Biochemist: The target is the antitoxin SocA-like Panacea domain-containing protein from Lysinibacillus.

Target sequence: MVRPYDANTIADFVIQDSSSRGTPVSNLKLQKILYFLQAKYLTEFNKKLFHNEIQKWKYGPVVPDVYFRFDHYGASNIEEVPKEIDFSEFFDFFSSQEETFLFESEDDKEEVADEDKQMIKDALTNLLPYDPFRLVHLTHEHKAWLNDSSKIANGEKDISYSDDEIRFDFITNPKFQIWSK

Starting minibinder sequence: DRLAALERRLARVEAELEEIGDDVPDDPFEGLVQPPGNPSPAVQRKRELERMKYFLKRKIYRYKASQ

Modelled complex:
Amino acid sequence: MVRPYDANTIADFVIQDSSSRGTPVSNLKLQKILYFLQAKYLTEFNKKLFHNEIQKWKYGPVVPDVYFRFDHYGASNIEEVPKEIDFSEFFDFFSSQEETFLFESEDDKEEVADEDKQMIKDALTNLLPYDPFRLVHLTHEHKAWLNDSSKIANGEKDISYSDDEIRFDFITNPKFQIWSK
Amino acid sequence: DRLAALERRLARVEAELEEIGDDVPDDPFEGLVQPPGNPSPAVQRKRELERMKYFLKRKIYRYKASQ
Repeated sequence: MVRPYDANTIADFVIQDSSSRGTPVSNLKLQKILYFLQAKYLTEFNKKLFHNEIQKWKYGPVVPDVYFRFDHYGASNIEEVPKEIDFSEFFDFFSSQEETFLFESEDDKEEVADEDKQMIKDALTNLLPYDPFRLVHLTHEHKAWLNDSSKIANGEKDISYSDDEIRFDFITNPKFQIWSK
Repeated sequence: DRLAALERRLARVEAELEEIGDDVPDDPFEGLVQPPGNPSPAVQRKRELERMKYFLKRKIYRYKASQ
């Protein structure tokens, strides 16, 4: 059984596919798409698409591991995937180039399997036309988010969705499965 | 020893973030809805530490998965 992907692998595929269609995504829209893709896999296969946590923020679900990679884009569209990590912004945390060997890993290269590519592409056909704030509004109606809405409004951090919360919401409310429409 | 080196660096980054705490205001969802900005040096530093934290967490996860 293939283990769940890294969310950044899925994000790269989404960025590539959306750009190739002429509908590039912003960081906000990317976060919503990742959430709906995870929900699709939990609902249809009872398995995660990616292992990374999804957190409950004011603007709905966010995958922090992906968000912080692209936070410098602000609201701008992400037109292409960066090919390499920019070590210059990390240089302050390592005293010299000797420590860069800790981050050399040709083994970190991961690709989306062909069957998953097709399933994600099919879902993206229905997800990409949504305005990102419409997606935010939809996620605010999900019970998982609503159950923690007071904590979110009070500024509590690190509130995560559970797999069971997501799966339960989407199974009990099939209209939430917007990837299939 | 590679794992220990990564974990030591993560602990340092997490400690620096804890020292900063809420003294440097940074609203994460503003980074989702604002145009690209020119943040203050203090906000820039906090964001760099957050990026480094998640980068190190990912490297540790991948290293353990490869064992």

Structural biologist: All the structures and outcomes here are computed, with none measured by experiment.

Biochemist: Should the binder edit K59→Y go into the affinity-maturation round?

Structural biologist: It's optional; predicted binding is about the same. In binder helix 3, lysine only grazes target L102, E104 and S105. Tyrosine rests against target F103, and binder R58 gains a salt bridge to target E84, but with no clear benefit. The starting design remains our baseline.

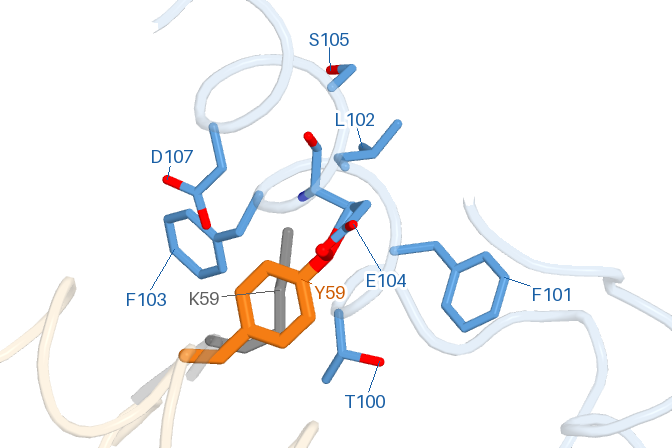
K59→Y near target L102, F103, E104 and S105, with the old side chain gray, the new one orange and target residues blue. Each close-up shows one of several predicted models, with close polar atoms joined by dashes; the text counts only contacts that most of the models share.

Biochemist: Is K59→R harmful or helpful?

Structural biologist: Neither, by the prediction. Arginine keeps the positive charge and merely brushes target L102 and F103, so it is as loosely engaged as lysine. We keep K59.

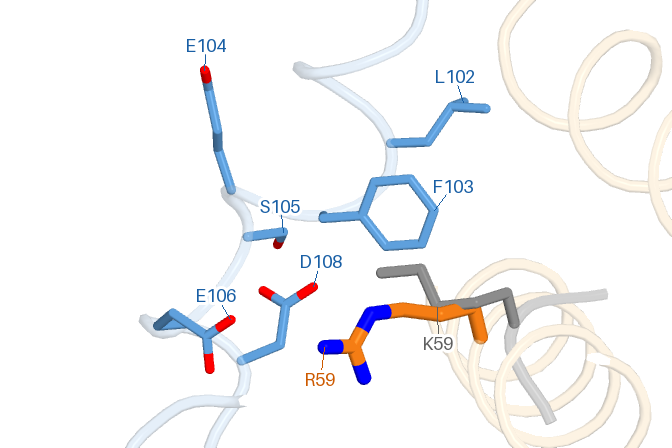
K59→R beside target L102, F103, E104 and S105.

Biochemist: If we swap in G31→S, does the binder hold onto the target any differently?

Structural biologist: Yes, it is predicted to hold on better. Glycine in helix 2 makes only glancing contact with target Y67, D71, G74 and A75, whereas serine hydrogen-bonds to Y67. That bond may explain the gain, perhaps helped by a less flexible backbone. Binder R9 and F55 also gain packing against target F93 and F87, respectively. This variant becomes the baseline.

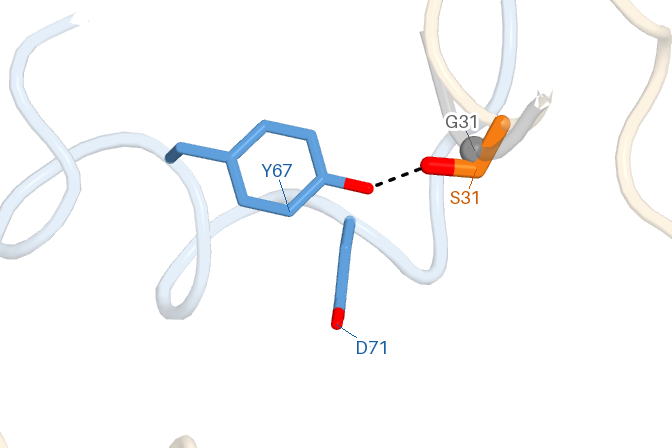
G31→S with target Y67 and D71.

Biochemist: Does K57→R belong in the affinity-maturation round?

Structural biologist: It's optional; modelled binding seems unaffected. This helix 3 lysine has no lasting target contact, while arginine forms a salt bridge with target D65. However, binder R58 loses its own bridge to D65, so the edit may just exchange one partner for another. The baseline stays.

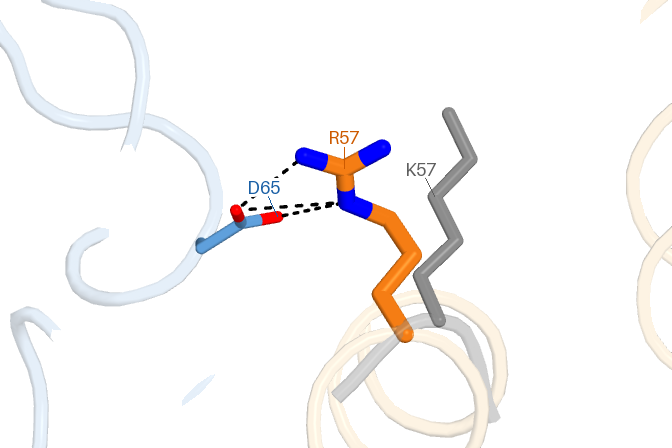
K57→R with target D65.

Biochemist: Does P35→M/R45→E help or harm?

Structural biologist: It harms predicted binding, so we keep neither edit. In the binder's loop, proline skims target G74 and A75, and methionine does no more against Y73 and S76. In helix 3, R45 has a salt bridge to target D92, while glutamate finds no steady partner. Putting a negative charge near that aspartate is a plausible cost, but so is losing proline's rigidity, and this variant cannot separate them.

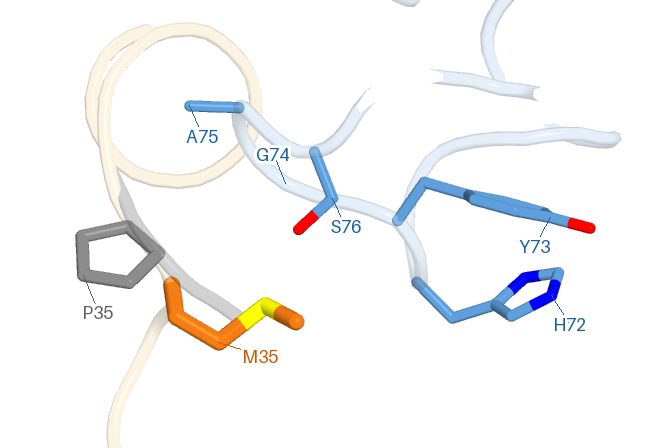
P35→M near target Y73, G74, A75 and S76.

Biochemist: Does the binder's grip change with F55→Y?

Structural biologist: Not really; the computed hold is much as before. The helix 3 phenylalanine lies against target F87 and F103, and tyrosine lies against target I85 instead. It appears to trade one hydrophobic contact surface for another. We keep F55.

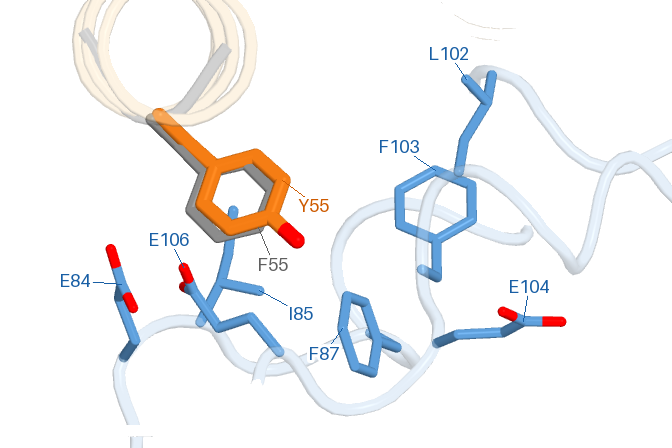
F55→Y among target I85, F87 and F103.

Biochemist: Should we take R62→L into affinity maturation?

Structural biologist: Yes; it is predicted to boost binding. Arginine in helix 3 forms a salt bridge with target D6, whereas leucine packs against target D108 and E110. Those acidic residues are unusual partners for leucine, so the local contacts don't readily explain the gain. Changes elsewhere may contribute: binder R2 hydrogen-bonds to the backbone of target F101, and binder K57 replaces R58 in pairing with target D65. L62 joins the baseline.

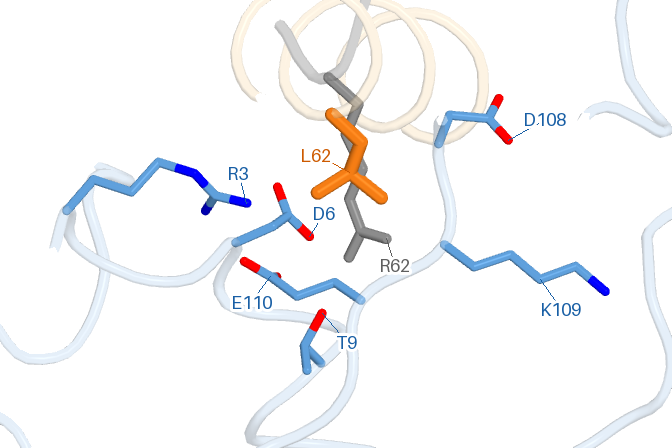
R62→L with target D6, D108 and E110.

Biochemist: Is F29→D harmful or helpful?

Structural biologist: Helpful, according to the model. Phenylalanine in helix 2 sits against target W57, K58 and Y59. Aspartate preserves those contacts and adds hydrogen bonds to the backbone of K58 and Y59. A carboxylate suits exposed backbone amides in a loop, which probably outweighs the lost salt bridge between binder D22 and target K157. We carry D29 forward.

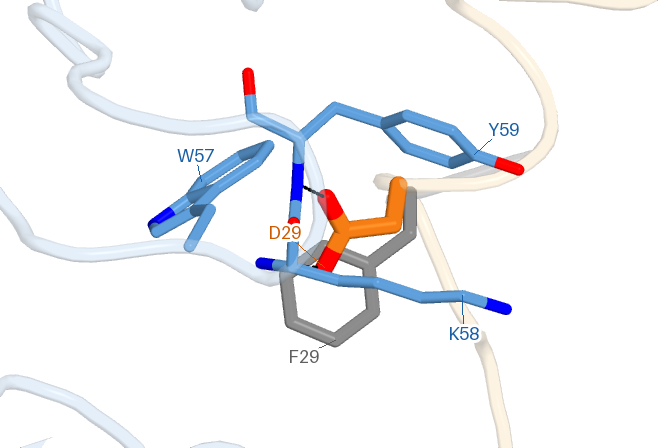
F29→D against target W57, K58 and Y59.

Biochemist: With R9→Q, does the binder hold on any differently?

Structural biologist: Not really; expected binding is similar. In helix 1, arginine hydrogen-bonds to the backbone of target F93 and pairs with target E98. Glutamine instead packs against target F94, while binder F55 picks up target F90. The added packing may offset the lost polar contacts. R9 stays.

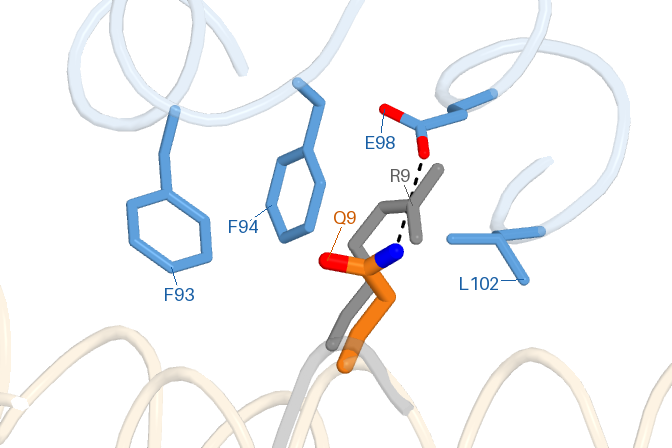
R9→Q near target F93, F94 and E98.

Biochemist: Is E50→Q one for the affinity-maturation round?

Structural biologist: It's optional; predicted affinity hardly moves. Both side chains lean from helix 3 onto target F68, suggesting that this contact depends more on shape than on charge. The baseline keeps E50.

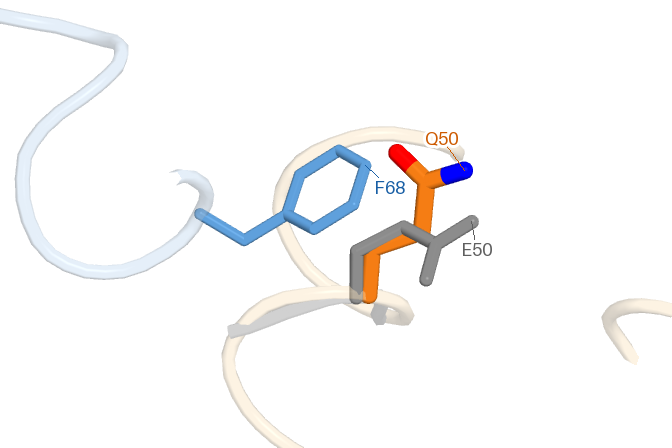
E50→Q beside target F68.

Biochemist: Is the K57→R/A65→K variant harmful or helpful?

Structural biologist: Helpful, the prediction says, and both helix 3 edits enter the baseline. K57 by now has a salt bridge to target D65, which arginine retains while adding packing. Binder A65 has no stable contact, but lysine reaches the backbone of target V2 and P4 with hydrogen bonds and forms a salt bridge with target E110. Its long, positive side chain suits those carbonyls and that acid. K57→R alone makes little difference on an earlier baseline, which points toward K65, but no variant isolates it.

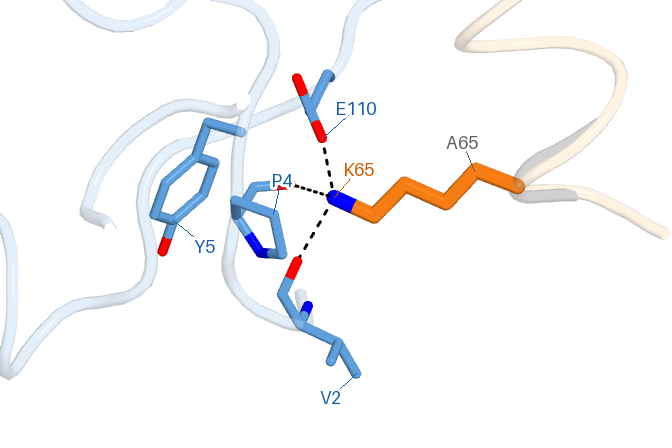
A65→K with target V2, P4, Y5 and E110.

Biochemist: If we swap in R58→I, does the hold change?

Structural biologist: Yes, the binder is predicted to hold on far worse. From helix 3, arginine packs against target D6 and N8, forms a salt bridge with D6 and hydrogen-bonds to target T9. With isoleucine, the binder cannot be placed reliably, so its new contacts are unknown. Presumably a short, branched, nonpolar side chain cannot sustain that polar network. We keep R58.

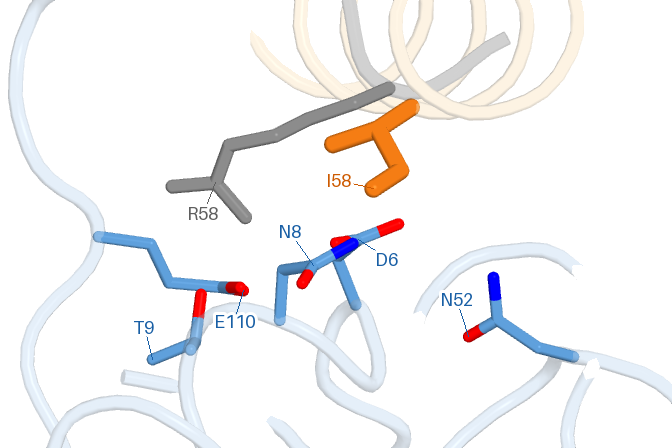
R58→I laid onto the baseline's pose, near target D6, N8 and T9.

Biochemist: On this baseline, should R9→Q go into affinity maturation?

Structural biologist: Again it's optional, with computed binding about level. Arginine's bond to the target F93 backbone and its salt bridge, now to target E99, give way to packing against target F94 and a hydrogen bond to target E98. Binder R12 and R45 also lose their links to target D92, at no evident net cost. The baseline is unchanged.

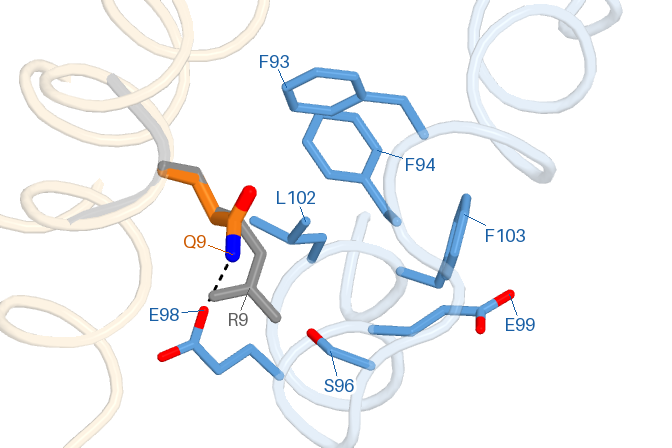
R9→Q with target F93, F94, E98 and E99.

Biochemist: Does Y61→F hurt or help?

Structural biologist: Neither, as modelled. The helix 3 tyrosine hydrogen-bonds to the backbone of target P4 and rests on target D6 and H51. Phenylalanine loses the bond, keeps the packing and adds target Y5, so the hydroxyl looks dispensable. Y61 stays.

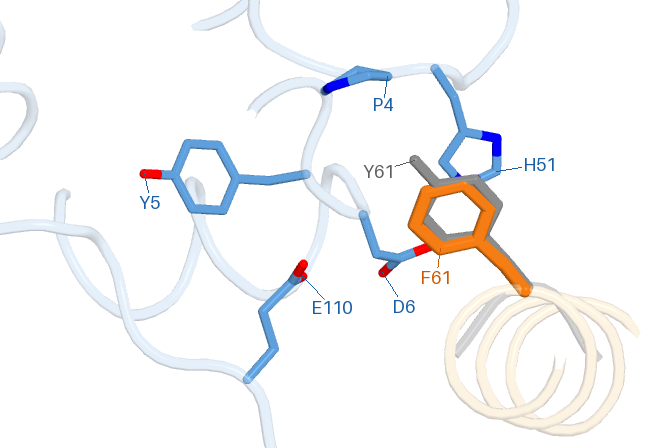
Y61→F among target P4, Y5, D6 and H51.

Biochemist: Does F55→Y make the current baseline hold on any differently?

Structural biologist: Not really; the predicted hold is about the same. Phenylalanine here contacts target I85 and F103. Tyrosine keeps both, adds target F87 and hydrogen-bonds to target E84. The cost of taking those polar groups out of water may cancel the benefit. We keep F55.

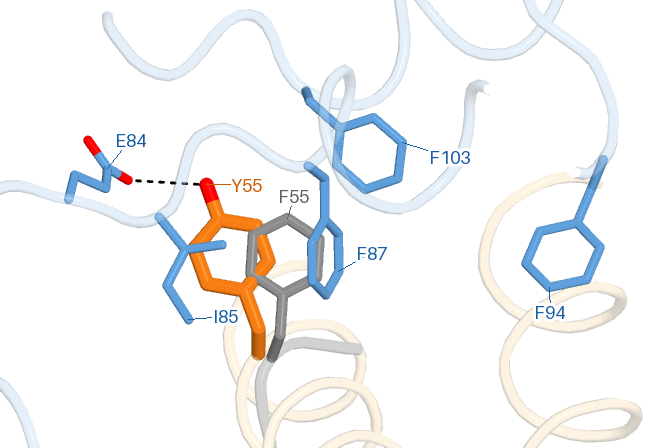
F55→Y with target E84, I85, F87 and F103.

Biochemist: Which design comes out best overall?

Structural biologist: The one carrying F29→D/G31→S/K57→R/R62→L/A65→K. It is predicted to bind far better than the starting design, and its interface is modelled with confidence.

Its sequence is: DRLAALERRLARVEAELEEIGDDVPDDPDESLVQPPGNPSPAVQRKRELERMKYFLRRKIYLYKKSQ

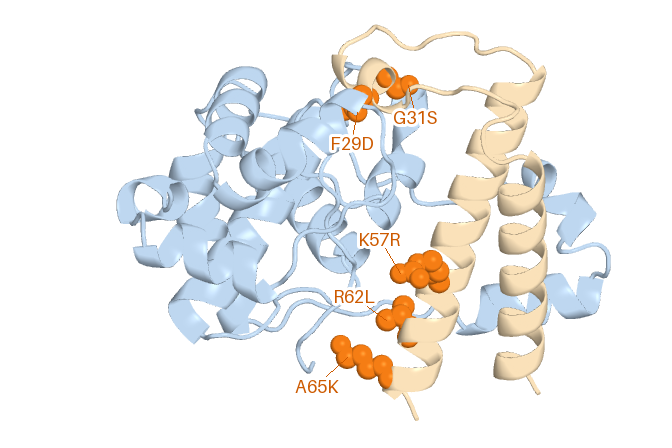
The whole final complex, with the target pale blue, the binder pale orange and side chains that differ from the start as orange spheres.

Biochemist: So what does this target want from a binder?

Structural biologist: The predictions favor hydrophobic packing supported by well-placed polar contacts. Binder V13, L49, M52 and F55 cover the target patch of I85, F90, F93, F94 and F103. In helix 2, binder P28, L32 and V33 meet more target aromatics, while small hydrogen-bonding side chains are favored between them: aspartate at 29 for the target's K58 and Y59 backbone, and serine at 31 near target Y67, although that serine's bond is not evident in the final model.

Along helix 3, the favored design sets positive side chains against target acids: R45 with D92, R51 with D71 and E89, R57 with D65, R58 with D6, and K65 with E110. Position 62 is an exception, with leucine preferred to arginine. Either phenylalanine or tyrosine serves at binder positions 55 and 61, and the edits tried at 9, 50 and 59 change little, even when they add contacts. The predictions argue against combining methionine at 35 with glutamate at 45, and most strongly against giving up binder R58's polar network for isoleucine.